# Designing a minibinder for a bacterial nucleotidyl transferase domain

How do you cover greasy side chains when they sit on loops among charged and polar neighbors? Burying them is favorable, but any polar group buried along the way needs a partner to replace its water. That is the problem this site poses for an 84-residue minibinder. The target is a bacterial polymerase nucleotidyl transferase domain-containing protein. Every structure and binding outcome here is computed, not measured.

Target sequence: MATERTSSAEDELTMDEKRENVIRLAFNGDRKAFDEFVRAIREAVPRGTGVILRGSAVTGRRWKDDAAFDVDGPGTSDLDLTLVGGDEVMALFKLTGFFVPGLHSRPLSEEDPEIAPSLVPLRERLMAMVRRPVNIQGSRDAVIYLRGELMGQPYLVLIDKPDGQ

Starting binder: MNKKELIKEIEELREEVAEQLQKRKEKGEIDIEEIREKAIRFFRKYGDNAPYSDYFIEKLEKLDQENAEEILENAYDYFSWLLN

Folding the sequences together gives this model.
């Protein structure tokens, strides 16, 4: 007999369903705009960089309190990007590993442009494409195992990290 | 795991860490035993879900007045990262 489990719709979404949510919610259903957004990231980051997206656009609801995407008005919910890689990726961030030195960075954001000065033009380009705040942080580890698998935080993989890294 | 309880405990610990950091700024020292005990209990309780729990337990067991600012600032950022 299968265990009866109460889980949120976010816990059961596939990556394809999460991608459709992001396109619908953050890109107004414009798949070409979404593809251009991902391409801009791929062109600006080191080869072999993984990229994940977190935030309420992934499932429609914010993980910590279930607030709806753009609950405070259109364009108010941000997109949180994480670049995943090794030394080359982490070198882009001046403040890396804020709780485990060398493993993570604080996000490049409106408040902290000095976190990754070389990524500021990318952040500005991405925000112009999606018309909302975009934050960019770096991580050496596959963060998807640590927060997604252990804590159930929803994420979407935008660019897979190549095998064998 | 009770998600609402986890989030509440993270928020409370982050606030307590911030209060100790402010106390250090104002008075030059913190209440090490109080914050160490509460934080280690969190990581032991949620060790299967909270990433880096063993790392933080090791650091917190060695918490003293000399290393307090570094360790507590890292913990504050970690809890903020968990909530974001």
């Amino acid at each position: 007999m299968a265990t009866e489990r109460t889980s949120s719709a976010e816990d059961e979404l596939t990556m394809d369903e999460k991608r459709e949510n992001v396109i619908r919610l953050a890109f107004n259903g414009d798949r070409k705009a979404f593809d251009e957004f991902v391409r801009a990231i791929r062109e600006a980051v080191p080869r072999g960089t993984g990229v994940i997206l977190r935030g309420s656009a992934v499932t429609g609801r914010r993980w910590k309190d279930d607030a709806a995407f753009d609950v405070d008005g259109p364009g108010t919910s941000d997109l949180d990007l994480t670049l995943v890689g090794g030394d080359e990726v982490m070198a882009l961030f001046k403040l890396t590993g804020f709780f485990v030195p060398g493993l993570h960075s604080r996000p490049l954001s409106e408040e902290d442009p000095e976190i990754a000065p070389s990524l500021v033009p990318l952040r500005e380009r991405l925000m112009a494409m999606v018309r909302r705040p975009v934050n960019i942080q770096g991580s050496r580890d596959a963060v998807i195992y640590l927060r997604g698998e252990l804590m159930g935080q929803p994420y979407l993989v935008l660019i897979d990290k190549p095998d064998g890294q | 795991m009770n998600k609402k309880e986890l989030i509440k405990e993270i928020e409370e610990l982050r606030e307590e860490v911030a209060e100790q950091l402010q106390k250090r700024k104002e008075k030059g020292e913190i209440d090490i035993e109080e914050i160490r005990e509460k934080a280690i209990r969190f990581f032991r309780k949620y060790g299967d879900n909270a990433p880096y729990s063993d790392y933080f337990i090791e650091k917190l067991e060695k918490l003293d007045q000399e290393n307090a600012e570094e360790i507590l600032e890292n913990a504050y950022d970690y809890f903020s990262w968990l909530l974001n």

The target offers Phe99, Val100, Leu103 and His104 on one loop, Leu150 and Met151 on another, and Trp63 and Lys64 on a third. Each mutant carries two swaps in the binder and is compared with the parent, the best design so far.

1. How does the D77L, W81Y mutant compare with the parent? Its predicted affinity falls far short. In the parent, the binder's fourth helix uses Asp77 to form a salt bridge with the target's Arg106, and Trp81 to cover Phe98, Phe99, Val143 and Arg147. The mutant finds no reliable placement. Losing the charge, shrinking the ring or both could be responsible.

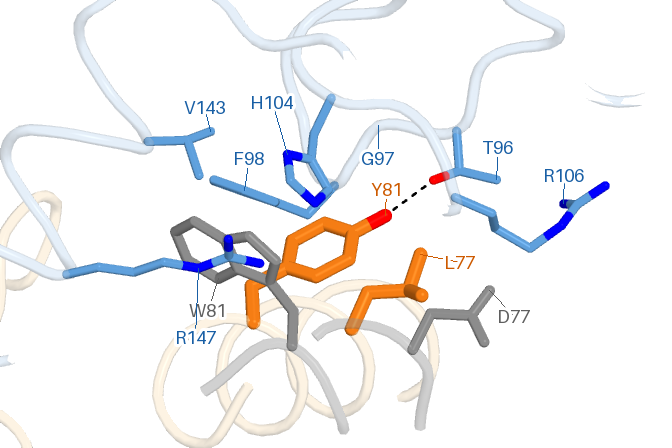
W81Y and D77L near the target's Phe98, Arg106 and Arg147, with old side chains in gray, new ones in orange and target residues in blue. Dashes in these pictures mark polar contacts in a single prediction; the text follows the consensus of the predictions, so the two can differ.

2. Does K3Y with W81N hold the target more tightly? Seemingly not; its modelled grip loosens dramatically, and no dependable complex emerges. The binder's Lys3, in the first helix, had rested against the target's Trp63 and paired with Asp66. Small, polar asparagine cannot replace tryptophan's broad face, so position 81 is a suspect again, though neither swap is tested alone.

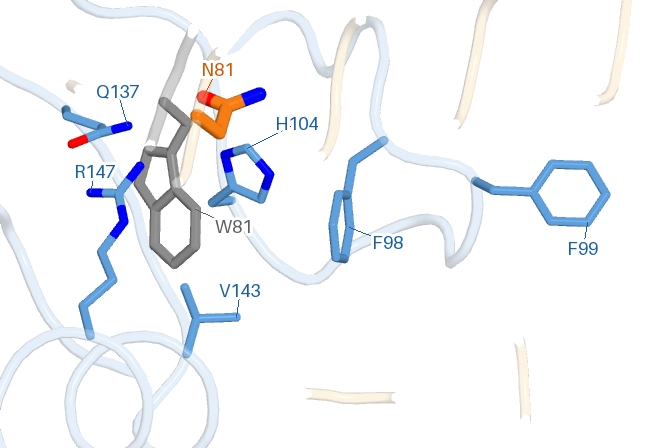
W81N near the target's Phe98, Phe99, Val143 and Arg147.

3. Does the binder do better with M1K and D77S? No, it is predicted to bind worse. The binder's Met1 lay against the target's Met151, while lysine finds no lasting partner. Ser77 touches the target's Phe99 but gives up the Arg106 salt bridge. The binder also shifts, and its Trp81 loses Val143 and Arg147 while gaining a hydrogen bond to His104.

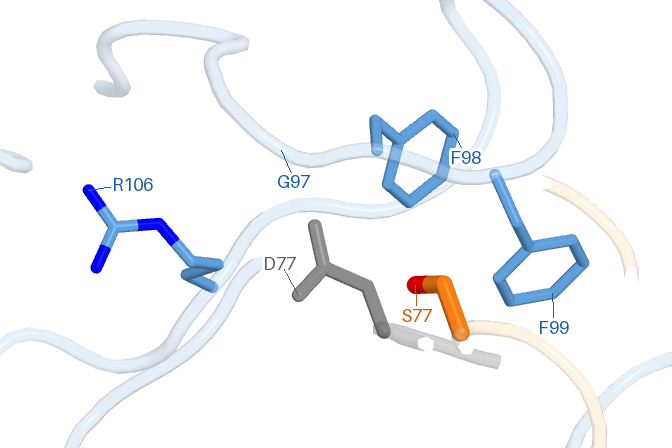
D77S near the target's Phe99 and Arg106.

4. Would P51L and N84H leave binding unaffected? No, predicted binding drops. The binder's loop residue Pro51 grazed the target's Leu146, Leu150 and Met151, and leucine reaches only the first. At the binder's C-terminus, His84 lacks the backbone hydrogen bond that Asn84 made with the target's Arg54. The binder's Asn49 and Tyr52 lose hydrogen bonds too, so the cost may be spread out.

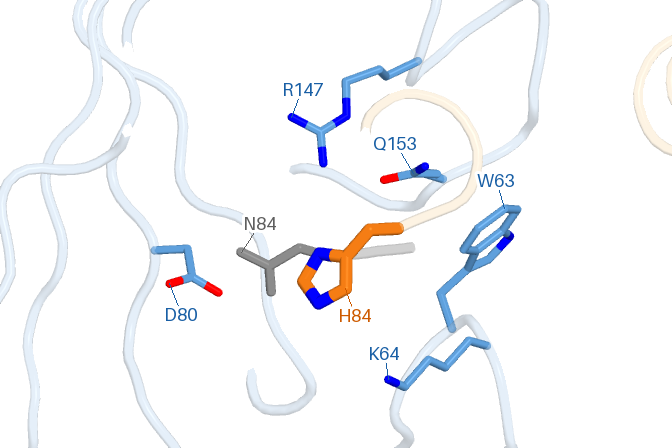
N84H near the target's Asp80, Arg147 and Gln153.

5. Suppose we introduce I7K and Y52L: is binding predicted to drop? Yes, steeply, with no trustworthy binding position. The binder's Ile7 sat against the target's Trp63 and Lys64, where a lysine would bring like charges together. Its loop residue Tyr52 nestled among Phe99, Val100, Leu103 and His104, hydrogen bonding to His104 and Asp141. Leucine offers neither ring nor hydroxyl.

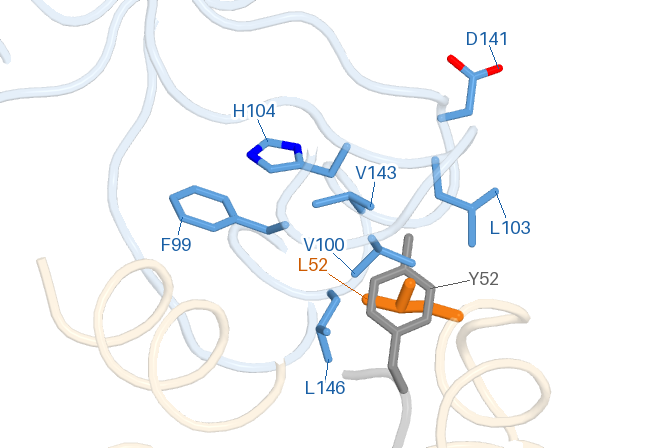
Y52L near the target's Val100, Leu103, His104 and Asp141.

6. Are F56L and L82Q harmful to binding? Yes, the prediction is weaker, and the mutant's placement is uncertain. The binder's Phe56, in the third helix, touched the target's Phe99, and its Leu82 covered Met151. One contact gets a smaller side chain and the other a polar one, which plausibly leaves less greasy surface buried.

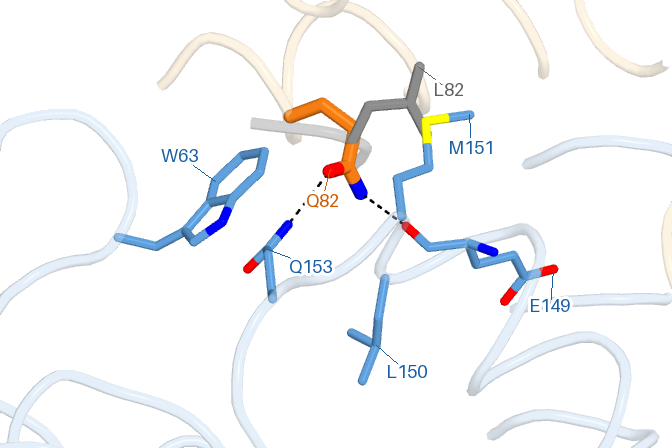
L82Q near the target's Leu150, Met151 and Gln153.

7. Where does N74M with L83R stand against the parent? Predicted affinity matches closely. On the binder's fourth helix, Met74 leans on the target's Phe99 just as asparagine did. Arg83 puts a positive charge near the target's Lys64, which leucine only brushed. Either both swaps matter little or their effects cancel, and the parent stays.

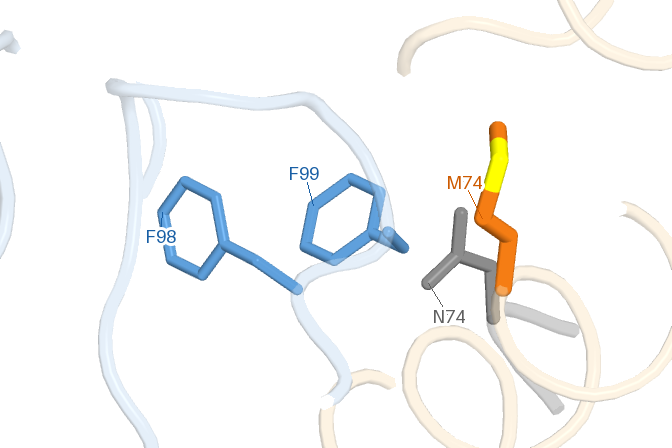
N74M beside the target's Phe98 and Phe99.

8. Do N49D and Y55H tighten the hold? Seemingly not; the modelled grip stays similar. The binder's loop residue 49 trades a hydrogen bond to the backbone of the target's Leu150 for contact with Met151. In the third helix, His55 meets the target's Val100 as tyrosine did, suggesting that a smaller ring can serve here. Neither swap is kept.

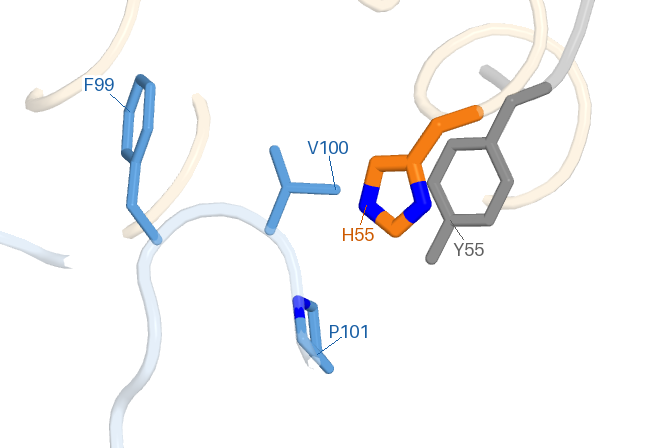
Y55H near the target's Phe99, Val100 and Pro101.

9. Is binding better with R14Q and V17A? Yes, it is predicted to improve, and this mutant becomes the parent. Both positions lie in the binder's first helix, and neither keeps up contact with the target before or after. Elsewhere, the binder's Tyr55 gains the target's Pro101, while its Tyr52 loses Phe99 and Asp141. These contacts do not explain the gain.

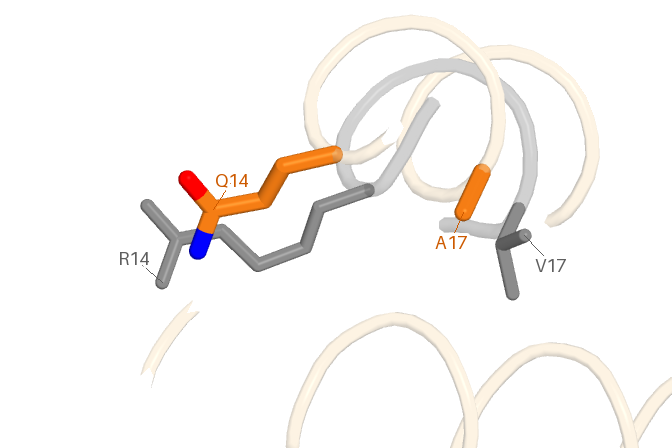
R14Q and V17A, with no target residue close enough to draw.

10. Is binding indifferent to P51A and N74F? No, it is expected to fall sharply. Ala51 loses proline's slight contact with the target's Leu150. Phe74 presses against the target's Phe98 and Val100, in a region asparagine only skimmed, yet the binder's Leu82 lets go of Met151 and its Asn84 loses Arg54. A rigid ring may pry the helix's far end away, though P51A could share the blame.

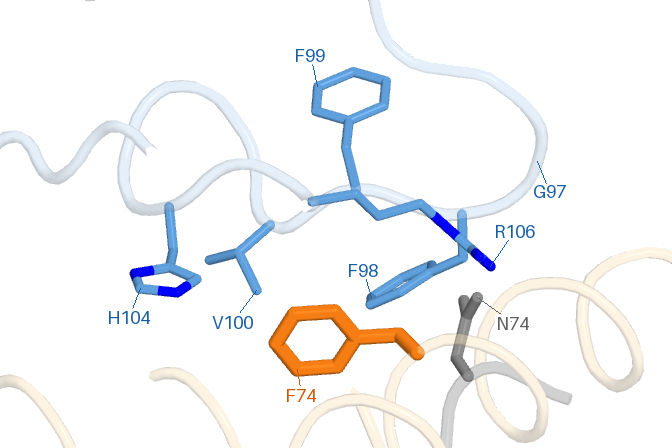
N74F near the target's Phe98, Phe99 and Val100.

11. If N49P and N74S go in, does predicted binding drop? No, it rises, and both swaps carry forward. In this parent, both asparagines only graze the target. Now Pro49 rests on the target's Leu150, and Ser74 hydrogen bonds to the backbone of Phe99. Proline may also stiffen the binder's loop, while a short hydroxyl suits an exposed backbone. Either swap could supply the gain.

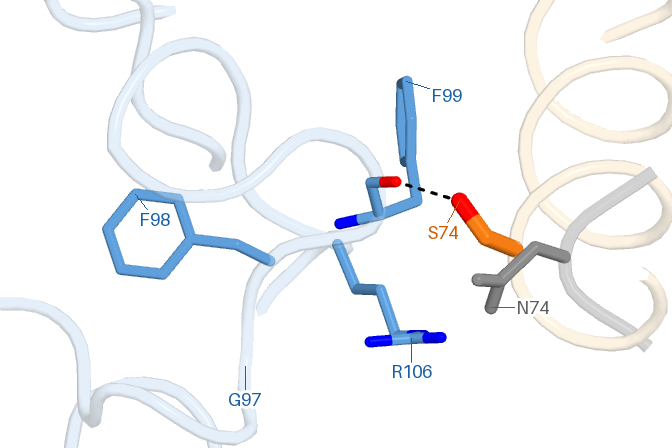
N74S near the target's Gly97, Phe98 and Phe99.

12. Do D77T and L83E hurt binding? Yes, severely by prediction, and no convincing complex forms. The binder's Asp77 touched the target's Phe99 and Arg106, forming a salt bridge with the latter. Threonine is uncharged and a poorer helix former. Glu83 might seem suited to the target's nearby Lys64 and Arg147, but proximity alone does not ensure a useful charge pair.

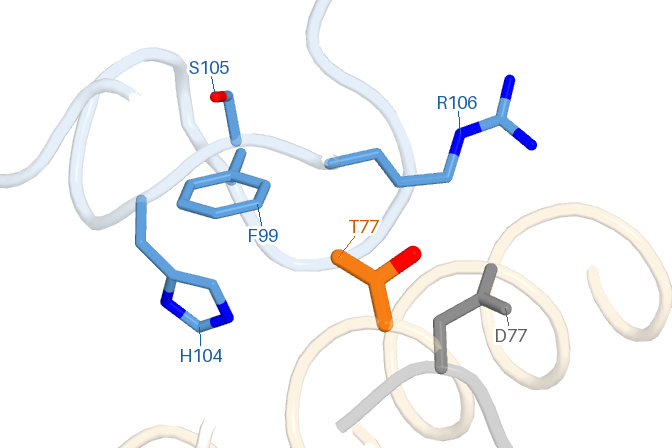
D77T near the target's Phe99, His104 and Arg106.

13. How does D48Y with D77E measure up? It falls well below the parent in predicted affinity. The binder's loop residue Asp48 skimmed the target's Leu150, and tyrosine makes no persistent contact. Glu77 keeps the negative charge but loses Arg106 and Phe99, merely brushing Gly97. The binder moves, and its Ser74 and Tyr78 lose their hold on Phe99. Conserving a charge need not conserve a salt bridge.

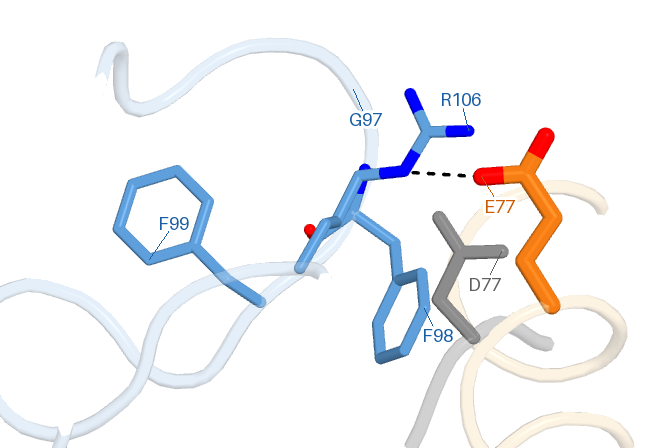
D77E near the target's Gly97, Phe99 and Arg106.

14. Do L82F and N84F give a firmer grip? Seemingly not; the modelled hold weakens greatly, with no settled position on the target. The binder's Leu82 covered the target's Met151 while its backbone hydrogen bonded to Arg147 and Gln153. Asn84 lay near Arg54, Asp80 and Arg147. Two bulky rings may crowd this largely polar corner.

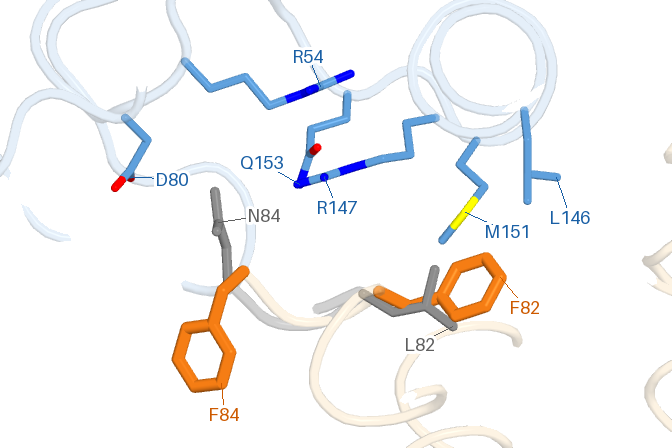
L82F and N84F near the target's Arg54, Arg147, Met151 and Gln153.

15. Does binding improve with Y55L and Y78F? No, it is predicted to be about the same, so the parent stays. The binder resettles: Leu55 meets the target's Leu103 instead of Val100 and Pro101, and Phe78 keeps Phe99 while adding Val100 and His104. The binder's Tyr52 leaves Val100, Leu103 and its His104 hydrogen bond for Ala142 and Tyr145. The new contacts apparently offset the lost ones.

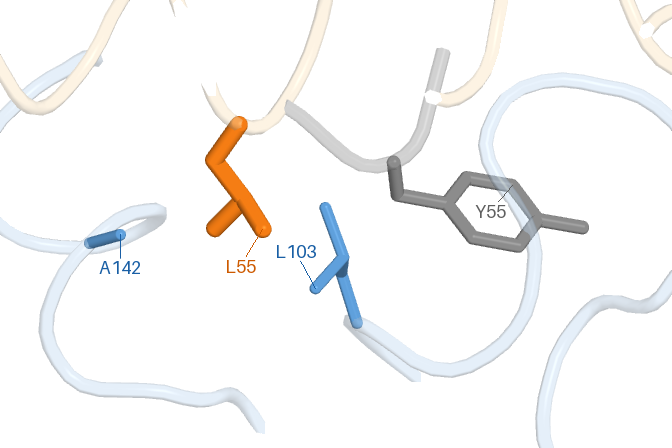
Y55L near the target's Leu103 and Ala142, with the old binder laid onto the new pose.

16. Is it true that D77Y and N84A make no difference? No, predicted binding rises, and both swaps are kept. Tyr77 gives up the salt bridge but lies against the target's Phe99 and Arg106. An aromatic face can suit both a phenyl ring and arginine's flat, charged end, which the other replacements at 77 could not offer. Ala84 stays in light contact, while the binder's Met1 gains the target's Met151 and its Leu83 gains Lys64. The credit cannot be split between the swaps.

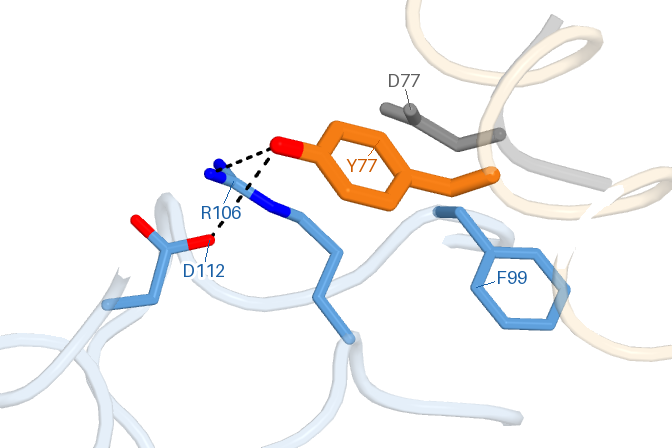
D77Y near the target's Phe99, Arg106 and Asp112.

That mutant is the best design overall. It carries R14Q, V17A, N49P, N74S, D77Y and N84A, has a confidently modelled interface, and is predicted to bind far better than the start.

Final binder: MNKKELIKEIEELQEEAAEQLQKRKEKGEIDIEEIREKAIRFFRKYGDPAPYSDYFIEKLEKLDQENAEEILESAYYYFSWLLA

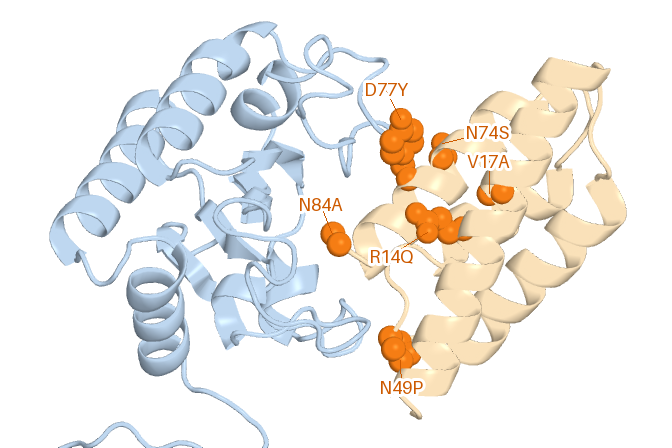
The final complex, with the target in pale blue, the binder in pale orange and side chains that differ from the start as orange spheres.

So what does this target want? Because the swaps came in pairs, preferences at single positions are inferences, but the predictions favor aromatic cover for the target loop around Phe99. In the final model, the binder's Trp81 spans Phe99, His104, Ile144 and Leu150 and hydrogen bonds to Gln137 and Tyr145. Its Tyr52 covers Val100, Leu103 and Ile144 and hydrogen bonds to His104, while its Phe56 meets Val100. Tyrosine at 77 bridges the target's Phe99 and Arg106, apparently making the salt bridge dispensable, and serine at 74 reaches the loop's backbone. Binder positions 55 and 78 seem more forgiving.

The predictions also favor nonpolar partners for the other loops. The binder's Met1, Pro51 and Leu82 meet the target's Met151, and its Ile7 and the long side chain of Lys3 lie against Trp63. Proline at 49 and a small residue at 84 both belong to improved mutants.

The changes to avoid are those that accompanied predicted losses: shrinking the binder's Trp81, Tyr52 or Phe56, replacing Pro51 or Leu82, putting lysine at 1 or 7, placing rings at 74 or 84, and exchanging Asp77 for leucine, serine, threonine or glutamate.